Ranking variants of a minibinder against capsule O-acetyl transferase

The starting design is a 66-residue minibinder modelled against capsule O-acetyl transferase from Enterobacteriaceae, with two of its strands lying alongside strands of the target.

Target sequence: METITKLIIEDDVECRWLTVIFRGDNNYVRIHKNSKIKGDIVATKGSKVIIGRRTTIGAGFEVVTDKCNVTIGHDCMIARDVILRASDGHPIFDIHSKKRINWAKDIIISSYVWVGRNVSIMKGVSVGSGSVIGYGSIVTKDVPSMCAAAGNPAKIIKRNIIWARTDKAELISDDKRCSSYHAKLTQ

Starting binder: MKVESPNGDLELELPIKNKEKVKEAQKKIDELSKEWKEKGSKDFYEKLRDLNEEAGLGNRIKIIKE

In silico complex, binder last:
């Protein structure tokens, strides 16, 4: 039985600025150690938002939830002005059934994902490890691991890829983190 | 740390290494909550942010409960 809203910020997290807005009770936000985060998290009515270790998030970041969960894994590179919208906010009804059809749905960004600047990821989307989302994309469907996707709506534009945080790498072996995830993901 | 706020209770677990600073922060938060209950305050969450910064976060975090 969860009766209280909770915010956990682990060691060595860099926040500048972070606004966390809780609406209703039983919300949970956890930011794992060694992450860097800026922007707004809105957790509503029993929502959980988890940000993994060593994930870096640029300015203008926004997460919006409503009775759903948003998870970002470890070692992600999230650029500026990225929006994770797990909830549409306002209802859309089917005119025949008279029932709401646009309920919030979880967003899952796996570990070691690169999300480009000005990307929006919509409710219900999962992005697999090692993948890259191109600048300015609107992601409305799942992106498998080790894929690049881009566009509005985003489409897979390349498969069997992986990325590296350093701009000086010429080979996967030139970046230890990239090498580690490459080995894990291609087993 | 536990925070009684105008819109319900919050539990905060922040990376404050000095245990005495955690106790001091909790005491100041309790004082802030008492002030709000007695006099009201539009600035509760702004003051909470300032207290968290003073407690040694080294970061700037604003928390709002609605």
């Amino acid at each position: 039985m969860e009766t209280i809203t909770k915010l956990i910020i682990e060691d060595d997290v860099e926040c500048r600025w972070l606004t966390v807005i809780f609406r209703g009770d039983n919300n949970y936000v956890r930011i794992h150690k060694n992450s860097k985060i800026k922007g707004d998290i809105v957790a509503t009515k029993g929502s959980k938002v988890i940000i993994g270790r060593r994930t870096t998030i640029g300015a203008g970041f926004e997460v919006v939830t409503d009775k759903c969960n948003v998870t970002i894994g470890h070692d992600c590179m999230i650029a500026r002005d990225v929006i994770l919208r797990a909830s549409d906010g306002h209802p859309i009804f089917d005119i025949h059934s008279k029932k709401r059809i646009n309920w919030a749905k979880d967003i899952i960004i796996s570990s070691y994902v690169w999300v480009g600047r000005n990307v929006s990821i919509m409710k219900g989307v999962s992005v697999g490890s090692g993948s890259v989302i191109g600048y300015g994309s609107i992601v409305t469907k799942d992106v498998p691991s080790m894929c690049a996707a881009a566009g509005n709506p985003a489409k897979i534009i390349k498969r069997n890829i992986i990325w590296a945080r350093t701009d000086k790498a010429e080979l996967i072996s030139d970046d230890k983190r990239c090498s580690s995830y490459h080995a894990k993901l291609t087993q | 740390m536990k925070v009684e706020s105008p819109n319900g209770d919050l539990e905060l677990e922040l990376p404050i290494k000095n245990k005495e600073k955690v106790k001091e922060a909790q005491k100041k938060i309790d004082e802030l909550s008492k002030e709000w209950k007695e006099k009201g305050s539009k600035d509760f969450y702004e003051k909470l942010r300032d207290l968290n910064e003073e407690a040694g976060l080294g970061n700037r975090i604003k928390i709002i409960k609605e």

In the binder's second strand, E11 and E13 make backbone hydrogen bonds to the target's T5, L7 and I9. In its third, R60, K62 and I64 pair with the target stretch from C15 to F22. Nonpolar binder side chains, including L10, L12, L14, I61 and I63, cover the target's L7, I9 and F22. All structures here are computed, and each ranking comes from a prediction of interface quality, with no affinity measured. Each trial modifies the baseline, the best design so far.

1. K65R ranks worse than the starting design. Arginine keeps the lysine's salt bridge to the target's D25 and hydrogen bond to the G24 backbone, and adds a hydrogen bond to target T5. These contacts do not explain the drop, and the lysine stays.

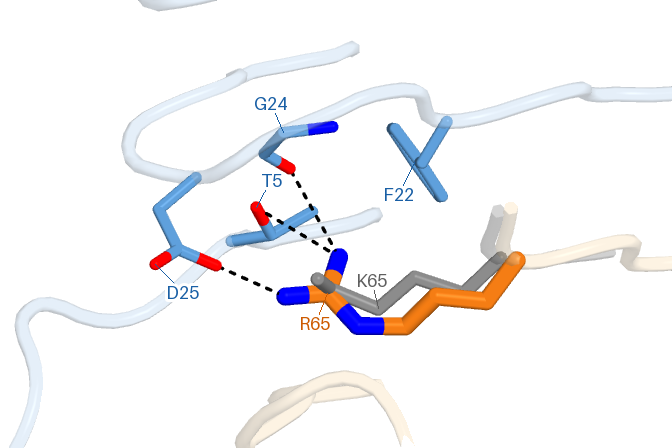
K65R beside target T5, F22, G24 and D25, with the old side chain in gray, the new one in orange and target residues in blue. Each close-up shows one of several predicted models, with close polar atoms joined by dashes; the text follows the consensus of the predictions, so the two can differ.

2. L14V scores below the baseline. This loop leucine rests against the target's I9, which the shorter valine hardly reaches. The loss of nonpolar contact is the likely cost.

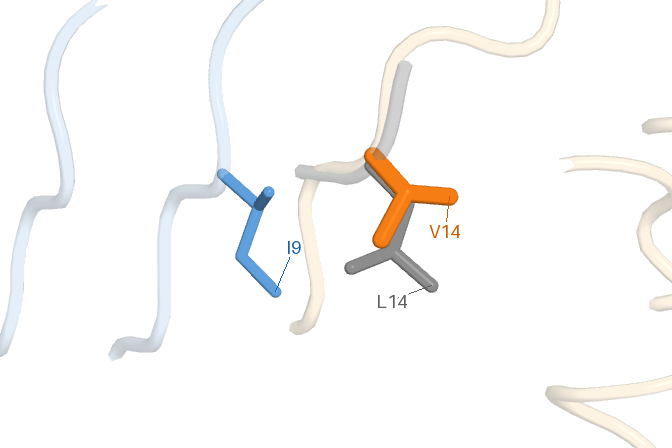
L14V next to the target's I9.

3. L14K ranks far worse. The prediction cannot place this binder reliably, so there are no new contacts to read. Plausibly, a charged lysine is a poor replacement for leucine beside the target's hydrophobic I9.

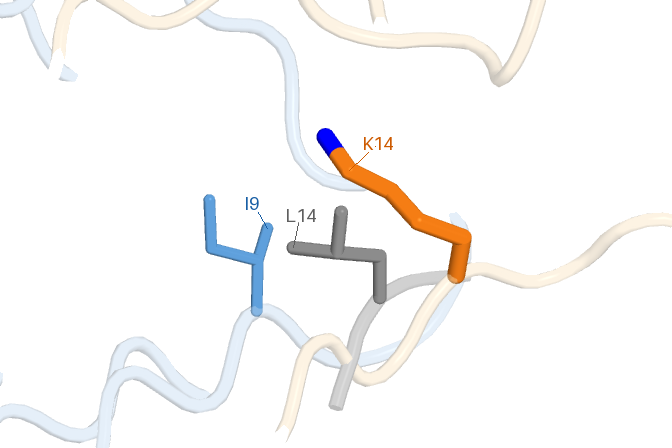
L14K with the target's I9.

4. N59L scores far above the baseline and takes its place. The third-strand asparagine hydrogen-bonds to the target backbone at V13 and C15, whereas leucine nestles against target I9 and C15. The pose also shifts: binder K62 now pairs with target V20 and F22 instead of L18 and V20, and binder E53 forms a salt bridge with target R16. Burying a nonpolar side chain probably favors the new alignment, though its own contribution cannot be separated from that of the shift.

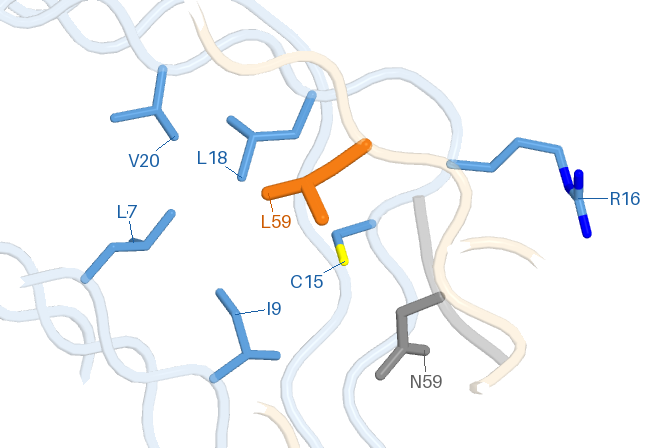
N59L, with the old binder laid onto the new pose, among target L7, I9, C15, R16, L18 and V20.

5. G58N/K62H ranks worse than the new baseline. Glycine only grazes the target, while asparagine makes backbone hydrogen bonds to its C15, W17 and L18. Histidine keeps the lysine's contacts. Elsewhere, target R16 loses its salt bridge to binder E53 and its backbone bond to binder L57. Those losses may outweigh the gains, but either substitution could be responsible.

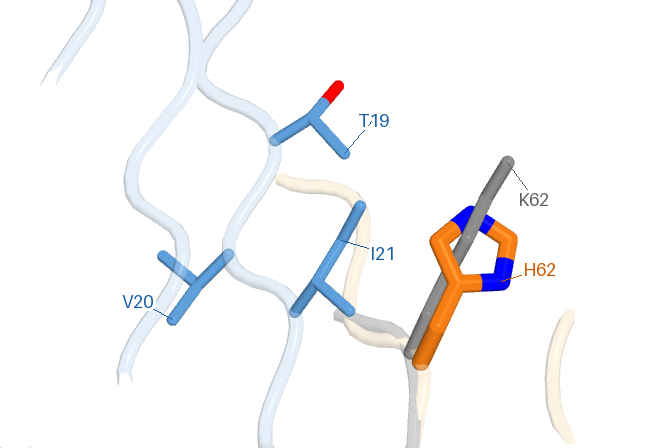
K62H alongside target T19, V20 and I21.

6. With L57M, the design falls far below the baseline. The loop leucine touches target I9 and C15 and makes a backbone hydrogen bond to target R16. Methionine retains only the I9 contact. Both are hydrophobic, which suggests that leucine's branched shape matters for seating this loop.

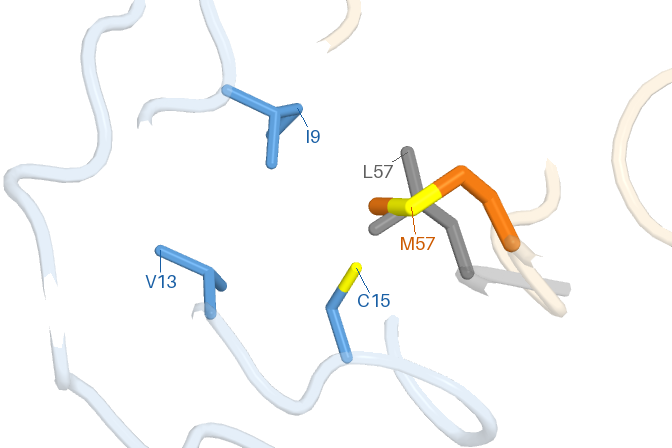
L57M near target I9, V13 and C15.

7. I64E ranks worse. Glutamate keeps the backbone bond to target F22, lies against target I21 and R23, and gains a salt bridge to that arginine. The contacts alone do not account for the result. Perhaps an exposed ion pair cannot repay the loss of isoleucine, which is better suited to a strand.

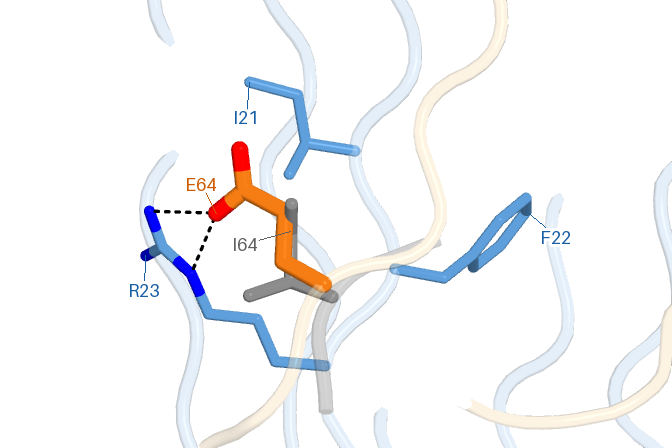
I64E opposite target I21, F22 and R23.

8. N52L/G58K ranks better, and both substitutions join N59L in the baseline. Position 52, in the binder's second helix, has no lasting target contact before or after. The new lysine lies against target W17 and makes a backbone bond to target L18, despite the nearby positive charge of target R16. Binder R49 and E53 also meet W17, and binder K17 gains a salt bridge to target D12. Losses include binder L14's contact with target I9 and binder E53's bridge to target R16. Fuller coverage of the tryptophan may explain the gain, but neither substitution can be credited alone.

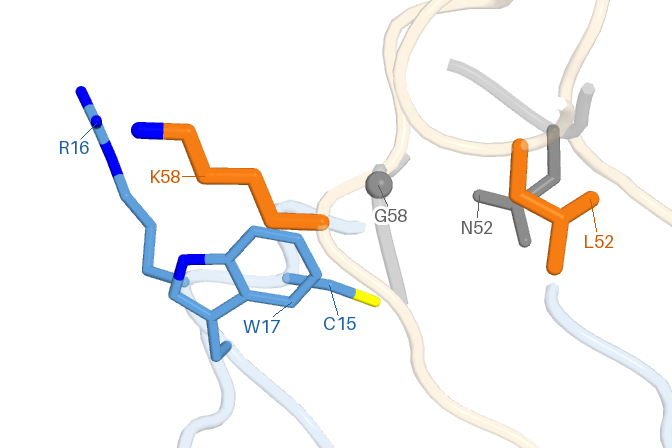
G58K and N52L, shown with target C15, R16 and W17.

9. L12I/E66W scores far below this baseline. Isoleucine nearly loses the leucine's contact with target L7. At the binder's C terminus, tryptophan touches target R23, T44 and K45 but gives up the glutamate's salt bridge to R23. Looser packing, the missing ion pair or both could be the cause.

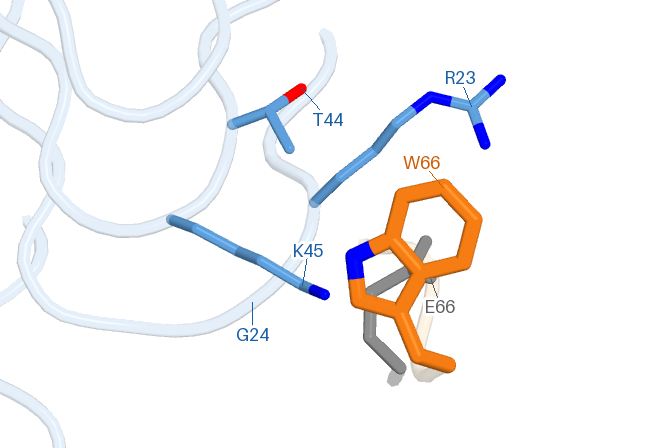
E66W among target R23, G24, T44 and K45.

10. D9N/K58Y ranks about level with the baseline and is not kept. Either residue at binder position 9 only brushes target I4 and T5. Tyrosine removes the like charge beside target R16 and keeps the backbone bond to target L18, but leans on R16 instead of W17, apparently an even trade.

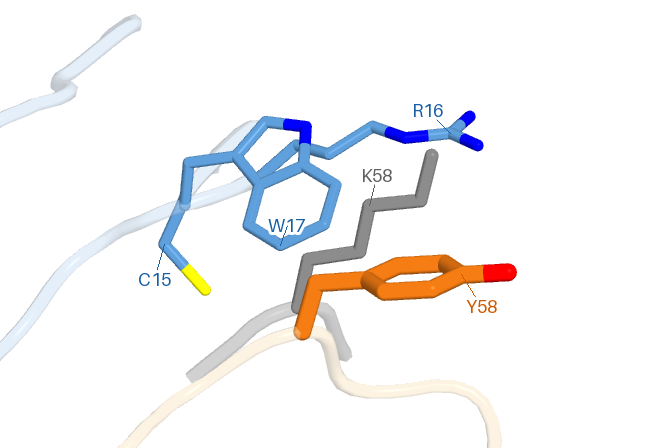
K58Y beside target C15, R16 and W17.

11. E53K/K58H leaves the ranking essentially unchanged, so the baseline stands. Both positions still touch target W17, and histidine retains the backbone bond to target L18. Even a charge reversal at binder position 53 seems tolerable in this combination.

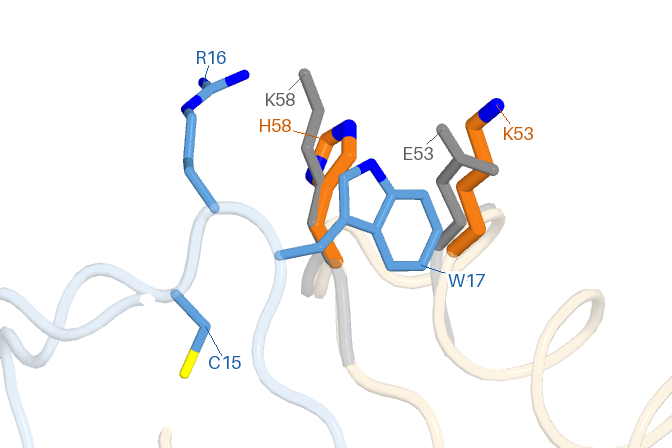
K58H and E53K with target C15, R16 and W17.

12. K58Y alone scores about the same as the baseline and is set aside. Tyrosine again rests on target R16, this time with neither the W17 contact nor the L18 backbone bond. The baseline's standing therefore seems not to depend on lysine specifically.

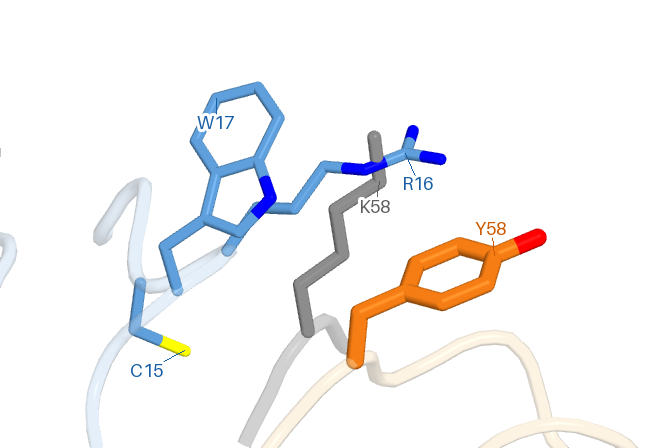
The single substitution K58Y near target C15, R16 and W17.

13. L10M/E11Q ranks worse. Methionine stays against target T5 and F22 but leaves target K6. Glutamine preserves the second strand's backbone pairing but, being neutral, loses the salt bridge to K6. That loss is a plausible cause, although this pair alone cannot establish it.

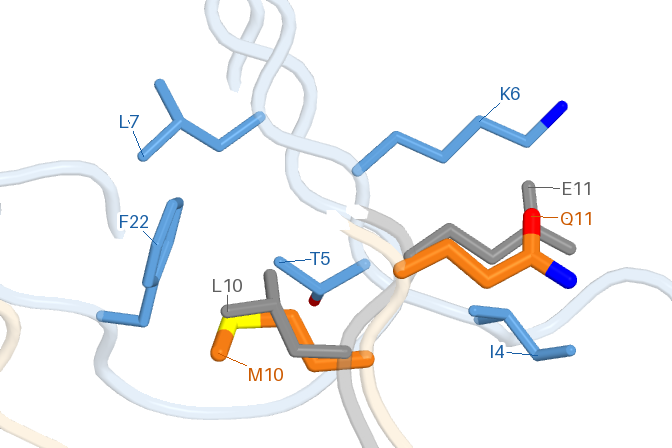
E11Q and L10M with target I4, T5, K6, L7 and F22.

14. L10M by itself roughly ties the baseline, which keeps its leucine. Methionine touches only target T5, giving up K6 and F22, while binder E13 picks up a salt bridge to K6. This points to E11Q, alone or in combination with methionine, as the source of the previous drop.

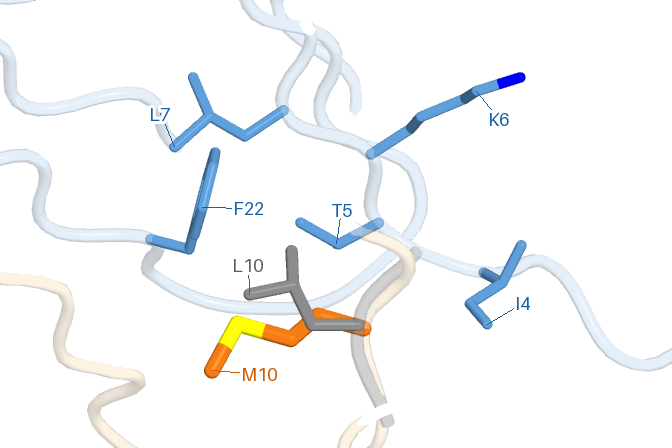
L10M near target I4, T5, K6, L7 and F22.

15. E53L scores on a par with the baseline and is not carried forward. Leucine reaches from the helix to target W17, as glutamate and lysine do. Contact with the ring appears to need no particular charge here.

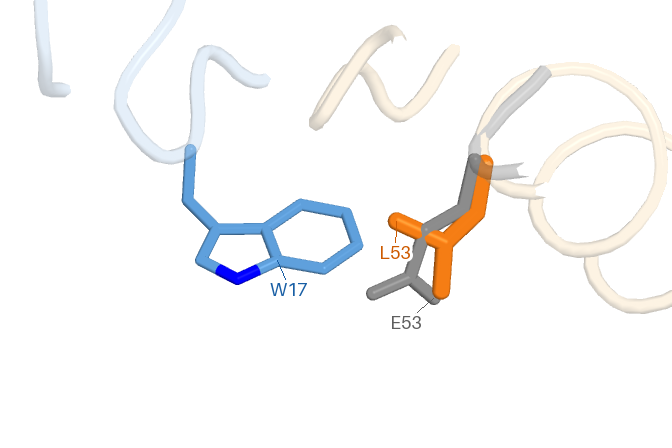
E53L beside the target's W17.

16. K58Y/K62V makes little difference to the ranking, and neither substitution is kept. Tyrosine touches target R16 and W17, while valine retains the lysine's bonds to target V20 and F22. Those bonds run through the backbone, which probably explains why so different a side chain fits.

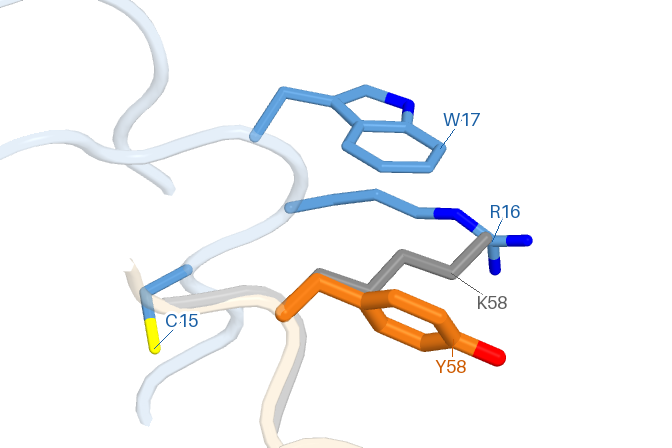
K58Y, from the K58Y/K62V pair, with target C15, R16 and W17.

17. E13V/R60T ranks about even, leaving the baseline in place. Valine maintains the pairing with target L7 and I9 and the contact with I8. Threonine maintains the pairing with target L18 and V20, and replaces arginine's packing against target W17 with a hydrogen bond. Both new residues suit strands, which may help preserve the arrangement.

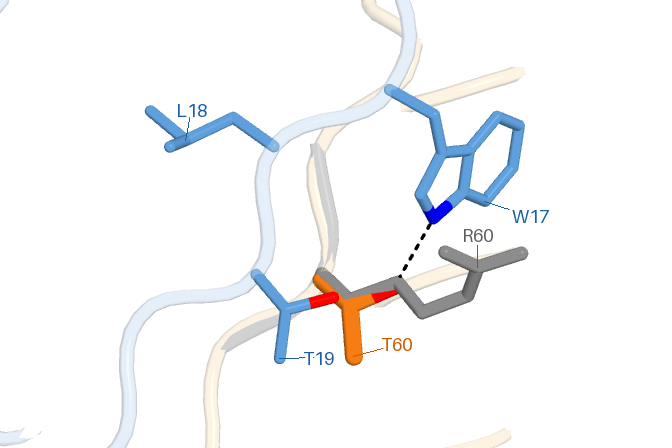
R60T alongside target W17, L18 and T19.

The best design overall is N52L/G58K/N59L, from trial 8. It ranks far better than the start, and its interface is predicted with confidence.

Final binder: MKVESPNGDLELELPIKNKEKVKEAQKKIDELSKEWKEKGSKDFYEKLRDLLEEAGLKLRIKIIKE

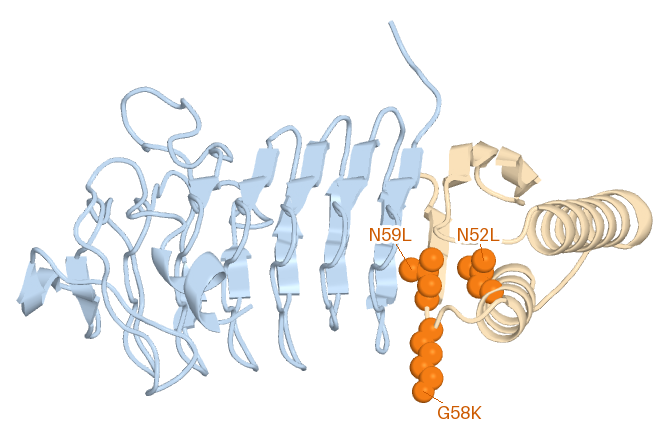
The final complex, with the target in pale blue, the binder in pale orange and the side chains that differ from the start as orange spheres.

The predictions favor a binder that pairs two strands with this target: positions 11 and 13 along the target's T5 to I9, and positions 58, 60, 62 and 64 along its L18 to G24. Between them, nonpolar side chains at binder positions 12, 59, 61 and 63 cover target L7, I9, L18 and F22. The clearest preference is leucine over asparagine at binder position 59. Leucine also ranks best among the residues tried at 14 and 57, although those tests precede the final design.

Around that core, the predictions favor I64 and K65 on the binder and, less certainly, glutamates at 11 and 66 facing target K6 and R23. Binder positions 53 and 58, near target W17, accept varied side chains, and 10, 13, 60 and 62 show some latitude. The changes to avoid are a shorter or charged residue at 14, methionine at 57, glutamate at 64 and arginine at 65, along with the pairs G58N/K62H, L12I/E66W and L10M/E11Q. An extra hydrogen bond or salt bridge is not enough by itself to raise the predicted rank.